Side-chain edits in a minibinder for a Roadblock/LC7 protein

The target is a Roadblock/LC7 family protein from Nitrososphaerota.

Target sequence: MNYTKLCSLVSGLEPAIRGVFVYHFSGELLAGGMLEDVKSYLPNEEITKSIRNTISRWKSRESLYPFLGTGKYSITEYEKIKRITFLLETHVILVISMEVEVDHDLVIKKVLQLIKQKI

Starting binder sequence: SPEIEAAVDRAVAAYRESRKRFFTAETEEEARAIKRALAEESGGEGFSLLMQEPDSSGPPISIAPNRQ

Co-folded model of the target and the binder:
């Protein structure tokens, strides 16, 4: 899967996407970033901590896969932003940050189609 | 710099000749030079960068067309 191309395509899916990132479970950023004109609400230390916690939650879900099937996505909404995470492949996640007014159901549908196409 | 000029020339050629719309760059300076040149070539078609922390040795910077 071409992660850089995926991030580029996802960044254009809706107007108010804030950032698109691909992380390995090691914490390594494999592709993406914040859209250039977007100001992060979080200092860098909090970004790192938040991503580490997100990965930890995805790791803990793996014990459920024999019973429920593999995880697909998770969404968290804050007062100021929404964040969606997707399992792209073994130990690799896509993270999307967006404004709260973005239609997250539409974003999820479009992203799942891109993942299925294995771009 | 000659390296950046060459990268810009390749991106512009790909845009014109291959209708390529998605590009990458190794540095912010290179990415911004490509974005500027593509804006001139497209007659207003906008592009955006996906930015990382300045001190990152991480993945290439993405240059993608704006939605709309």
């Amino acid at each position: 899967m071409n992660y850089t191309k995926l991030c580029s395509l996802v960044s254009g899916l809706e107007p108010a996407i804030r950032g698109v990132f691909v992380y390995h479970f090691s914490g390594e950023l494999l592709a993406g970033g914040m859209l250039e004109d977007v100001k992060s609400y979080l200092p860098n230390e909090e970004i790192t901590k938040s991503i580490r916690n997100t990965i930890s939650r995805w790791k803990s879900r793996e014990s459920l896969y024999p019973f429920l099937g593999t995880g697909k996505y998770s969404i968290t909404e804050y007062e100021k932003i929404k964040r969606i995470t997707f399992l792209l492949e073994t130990h690799v996640i896509l993270v999307i940050s967006m404004e709260v007014e973005v239609d997250h159901d539409l974003v999820i549908k479009k992203v799942l189609q891109l993942i299925k196409q294995k771009i | 710099s000659p390296e950046i000029e060459a990268a810009v020339d390749r991106a512009v050629a790909a845009y014109r000749e291959s209708r390529k719309r998605f590009f990458t760059a190794e540095t912010e300076e290179e990415a911004r030079a490509i974005k500027r040149a593509l804006a001139e070539e497209s007659g207003g078609e906008g592009f955006s960068l996906l930015m990382q922390e300045p001190d990152s040795s991480g993945p290439p910077i993405s240059i993608a067309p704006n939605r709309q």

Every structure and outcome here is computed, and none has been confirmed by experiment.

1. If M51H and P60Q are the only differences from the starting binder, does predicted binding stay the same? Result: No, it decreases. Binder M51 sits in strand 2, pairing its backbone with target M34 and packing on target E36, while the binder's loop residue P60 only grazes target T4. The variant cannot be placed reliably on the target, and either edit could be responsible. The start remains the working design.

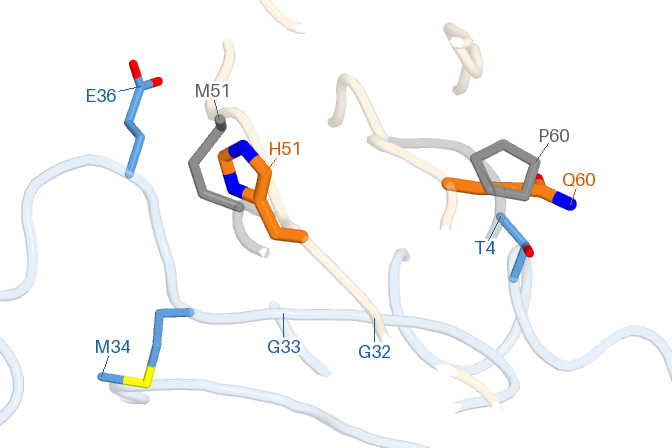
M51H and P60Q are overlaid on the earlier pose near target T4, M34 and E36, with old side chains gray, new ones orange and target residues blue. Each close-up shows one of several predicted models, with close polar atoms joined by dashes; the text follows the consensus of the predictions, so the two can differ.

2. Is the P60H and S62Q variant predicted to bind more strongly or more weakly than the working design? Result: More weakly. Binder S62, in strand 3, hydrogen-bonds to S8 on a target helix. Larger side chains at 60 and 62 may fit poorly beside that helix, but the variant has no dependable pose in which to check this.

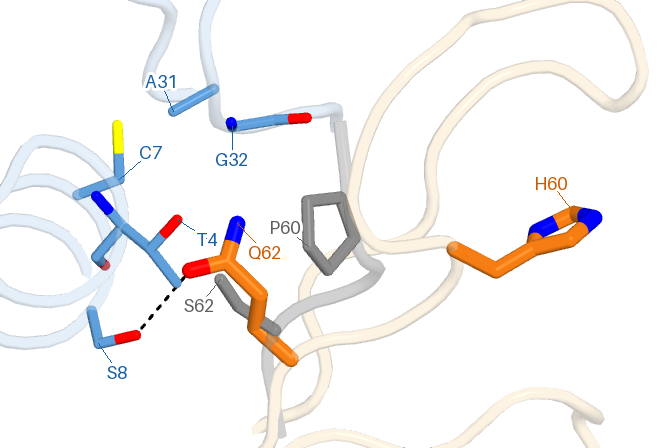
P60H and S62Q are shown with target T4, C7 and S8.

3. Is M51L expected to be affinity-enhancing, affinity-reducing or neutral? Result: Strongly affinity-enhancing. Leucine keeps both the backbone hydrogen bond to target M34 and the packing on target E36, so the contacts do not explain the gain. Perhaps a hydrophobic side chain less flexible than methionine steadies the strand. M51L enters the working design.

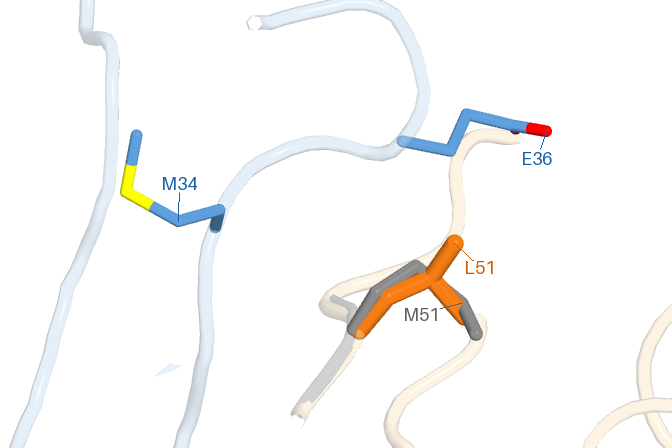
M51L is shown with target M34 and E36.

4. Do L50E and Q52S leave predicted binding increased, decreased or unchanged? Result: Greatly decreased. Binder L50, in strand 2, nestles against target C7, S11, G32, G33 and L35. In the following binder loop, Q52 lies against target L29 and hydrogen-bonds to the backbone of target G32. The variant's placement is uncertain. Burying a charge in a largely nonpolar patch is probably costly, though Q52S may contribute.

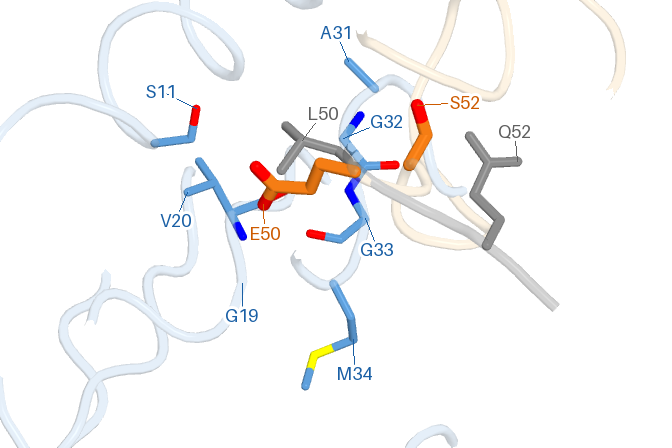
L50E and Q52S are overlaid on the earlier pose near target S11, G32 and G33.

5. With R32E and L50H as the only changes, does modelled binding hold steady? Result: No, it falls sharply. Binder R32, in helix 2, forms a salt bridge with target E36, which glutamate would be expected to repel. Histidine also brings a polar ring to the patch that binder L50 covers. No reliable pose emerges, and the two effects cannot be separated.

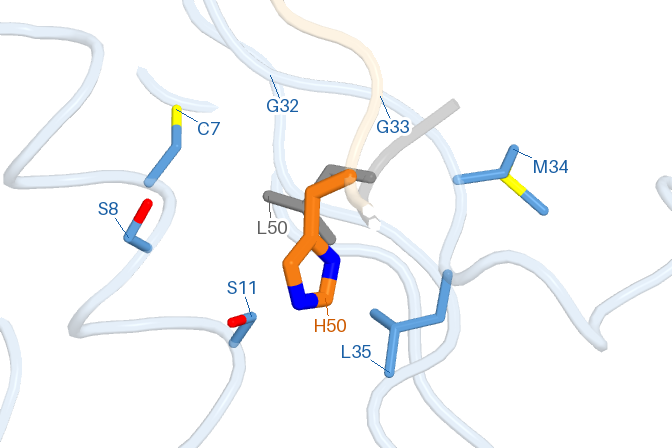
L50H is overlaid on the earlier pose near target C7, S11 and L35.

6. Do L49Y and L51R make a stronger or weaker predicted binder? Result: Much weaker. Binder L49 and L51 pair their backbones with target E36 and M34, respectively, and both rest against E36. The variant finds no convincing position, which suggests that a bulky ring, a long charged side chain or both disturb this pairing.

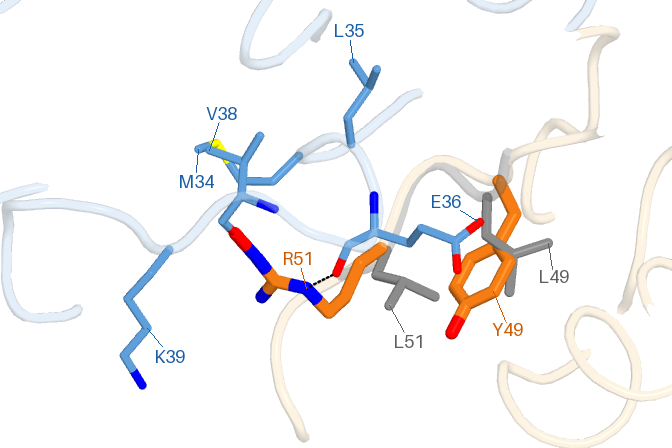
L49Y and L51R are shown with target M34, L35 and E36.

7. Is L49V alone predicted to enhance affinity, reduce it or be neutral? Result: It reduces it greatly. Binder L49 holds target E36 through backbone hydrogen bonds and packing, and with valine the pose becomes uncertain. Valine offers the same backbone groups and generally suits strands, so leucine's reach or shape may be what matters.

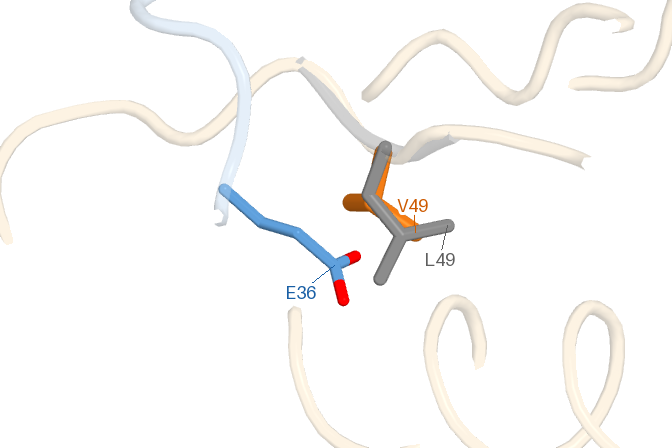
L49V is shown with target E36.

8. Is computed binding increased, decreased or unchanged by Q52P and A64K? Result: Increased. Binder P52 gives up the hydrogen bond to target G32 and only brushes target L29, G32 and G33. In binder strand 3, K64 keeps alanine's packing on target S8 and adds a hydrogen bond to target S11. Elsewhere, binder E53 and S62 lose hydrogen bonds to target N44 and S8, and binder R67 leaves target E14. The new bond or a stiffer loop may outweigh these losses. Both edits join M51L in the working design.

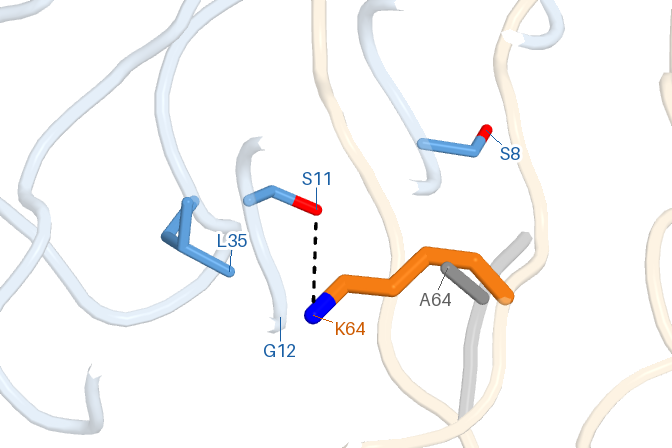
A64K is shown with target S8, S11 and G12.

9. If L51M and K64M are the only differences from the working design, is predicted binding the same? Result: No, it drops steeply. Binder M51 makes the same contacts as leucine. Binder M64 packs on target S8 and S11 without lysine's hydrogen bond, and binder R67 gains contact with target P15. Step 3 suggests that the return to methionine at 51 accounts for at least part of the drop.

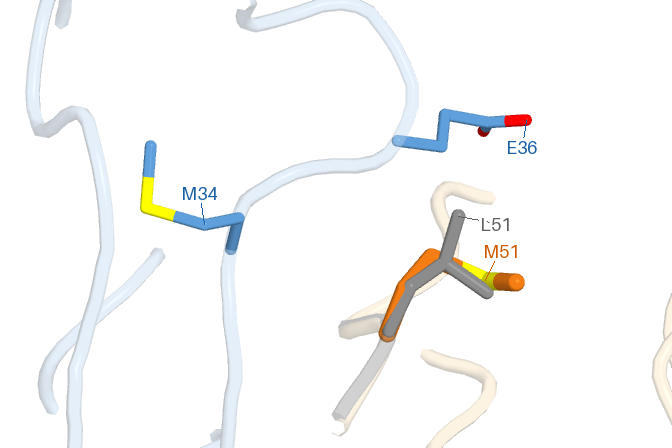
L51M is shown with target M34 and E36.

10. Is the F47V and Q68F variant expected to be a stronger or weaker binder? Result: Far weaker. Binder position 47, in strand 2, only skims target E36 with either side chain. The binder's terminal Q68, however, packs on target L9 and G12 and hydrogen-bonds to their backbones, whereas F68 makes no lasting contact. Binder K64 also loses its bond to target S11. A released tail is a plausible cause, though F47V could affect the binder's own fold.

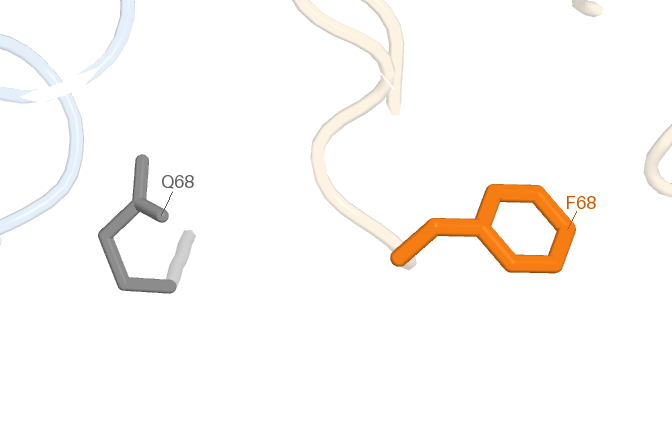
Q68F is shown with the old binder overlaid on the new pose and no target residue near enough to draw.

11. Are F22V and K64R together affinity-enhancing, affinity-reducing or neutral in the prediction? Result: Affinity-reducing. From a binder loop, F22 covers target K5, S8 and L9, while valine reaches only S8. Binder R64 packs on target S8 and S11 and hydrogen-bonds to both the side chain and backbone of S11. The lost helix coverage may outweigh what arginine adds.

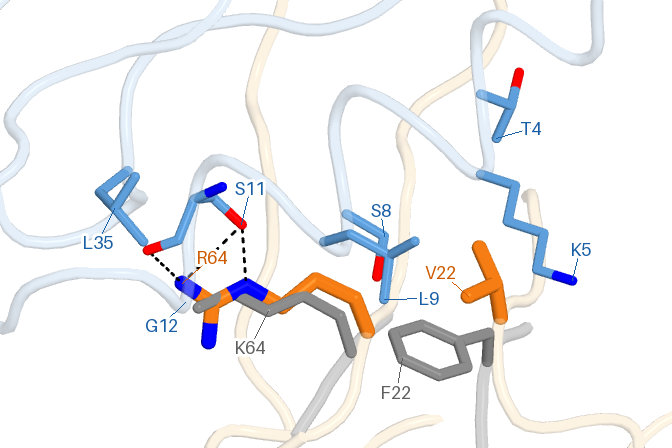
F22V and K64R are shown with target K5, S8, L9 and S11.

12. Does modelled binding rise, fall or stay level with L50Y and L51M? Result: It falls a long way. The variant has no trustworthy pose. Tyrosine may be too large for the site of binder L50, between target C7, G33 and L35, but methionine at 51 is already disfavored, so tyrosine's share is unknown.

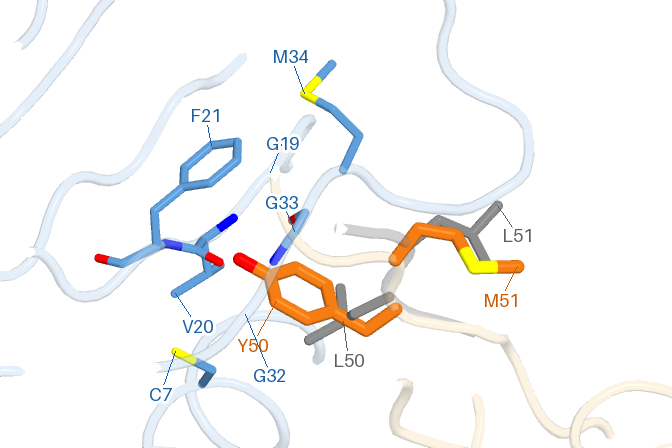
L50Y and L51M are overlaid on the earlier pose near target C7, F21, G33 and M34.

13. If only S62L and K64N change, does predicted binding stay as it is? Result: No, it decreases. Binder S62 lightly touches target T4 and S8, whereas leucine packs on target C7. Binder N64 hydrogen-bonds to target S8 and S11, and binder R67 gains packing on target E14 and P15. Yet binder L50 loses target C7 and binder F22 loses target K5, so the new contacts may come at the expense of more useful ones.

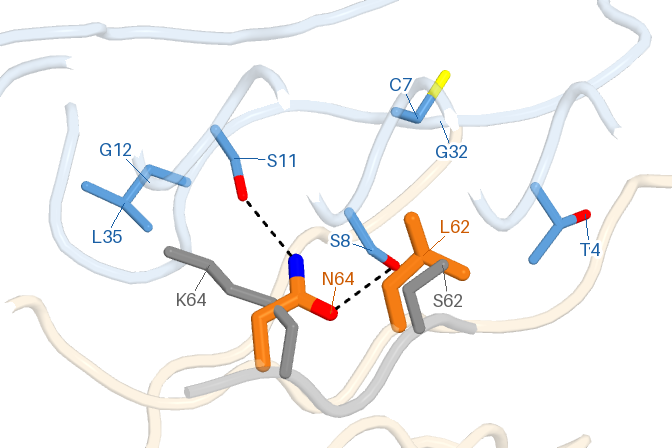
S62L and K64N are shown with target C7, S8 and S11.

14. Is F22S a stronger or weaker predicted binder than the working design? Result: Weaker. The ring's packing on target K5, S8 and L9 gives way to glancing contact with target T4 and S8, although binder K64 gains packing on target S11. This lone edit supports the inference from step 11 that a large nonpolar side chain suits this helix face.

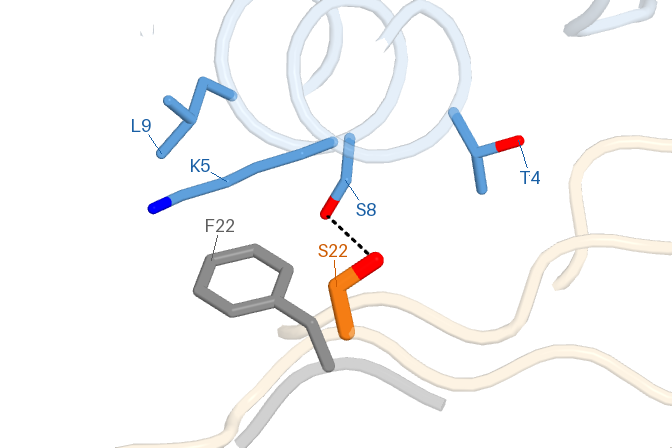
F22S is shown with target T4, K5, S8 and L9.

15. Should E53Q with P59V be classed as enhancing, reducing or neutral for predicted affinity? Result: Enhancing. Both sit in a binder loop. E53 hardly reaches target N44 and I47, while the uncharged Q53 hydrogen-bonds to target Y23. V59 keeps proline's packing on target L29, L30 and A31, and binder S62 regains its bond to target S8. Glutamine's amide or a freer backbone at 59 could be responsible. Both edits enter the working design.

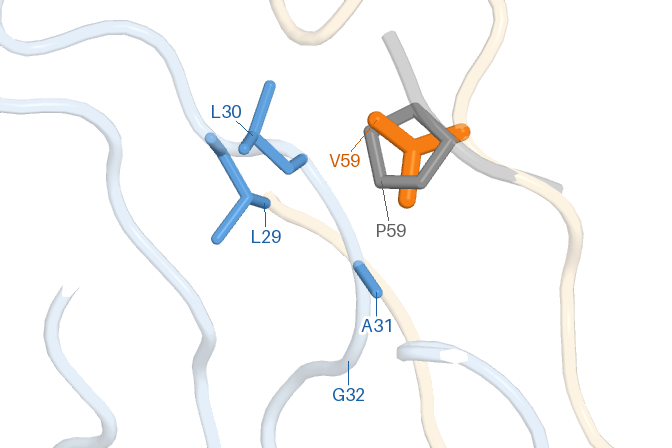
P59V is shown with target L29, L30 and A31.

16. Is expected binding increased, decreased or unchanged by L49V and Q53S? Result: Decreased. Unlike in step 7, binder V49 keeps the hydrogen bonds and packing with target E36. The short binder S53 loses the bond to target Y23 and merely grazes target L29 and N44. Binder K35 gains packing on target E36, and binder K64 a bond to the backbone of target S11. Losing Y23 may matter, but step 7 makes valine a suspect too. Neither edit is kept.

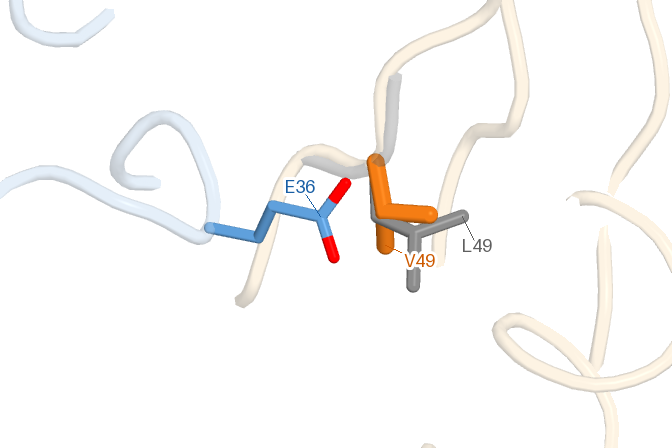
L49V is shown with target E36.

The best design overall comes from step 15. It carries M51L, Q52P, E53Q, P59V and A64K, has a confidently modelled interface, and is predicted to bind far better than the start.

Final binder sequence: SPEIEAAVDRAVAAYRESRKRFFTAETEEEARAIKRALAEESGGEGFSLLLPQPDSSGVPISIKPNRQ

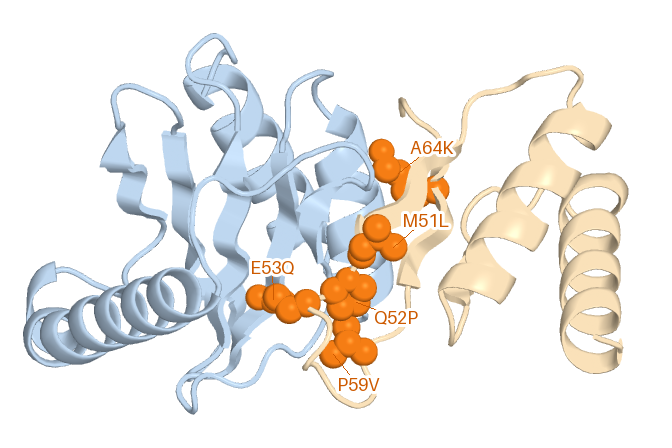
The whole final complex shows the target in pale blue, the binder in pale orange and the side chains that differ from the start as orange spheres.

What does this target want from a binder? The predictions favor a strand of leucines at binder positions 49, 50 and 51. The outer two pair with the backbone of target E36 and M34, while the middle one packs among target C7, S11, G33 and L35. Positively charged binder R32 and K35 complement target E36.

Along the target helix, the favored design has a large hydrophobic residue, F22, and hydrogen-bonding residues S62, K64 and Q68 facing target S8, S11 and G12. Its loop combines P52, an amide at 53 for target Y23, and a small hydrophobic side chain at 59 for target L29 to A31. Only the preferences at 22, 49 and 51 rest on single edits.

The predictions argue against methionine at 51, valine at 49 and small residues at 22. Paired edits also caution against charged or ring-bearing replacements at 49 to 51, an acid at 32, larger residues at 62 and phenylalanine at 68.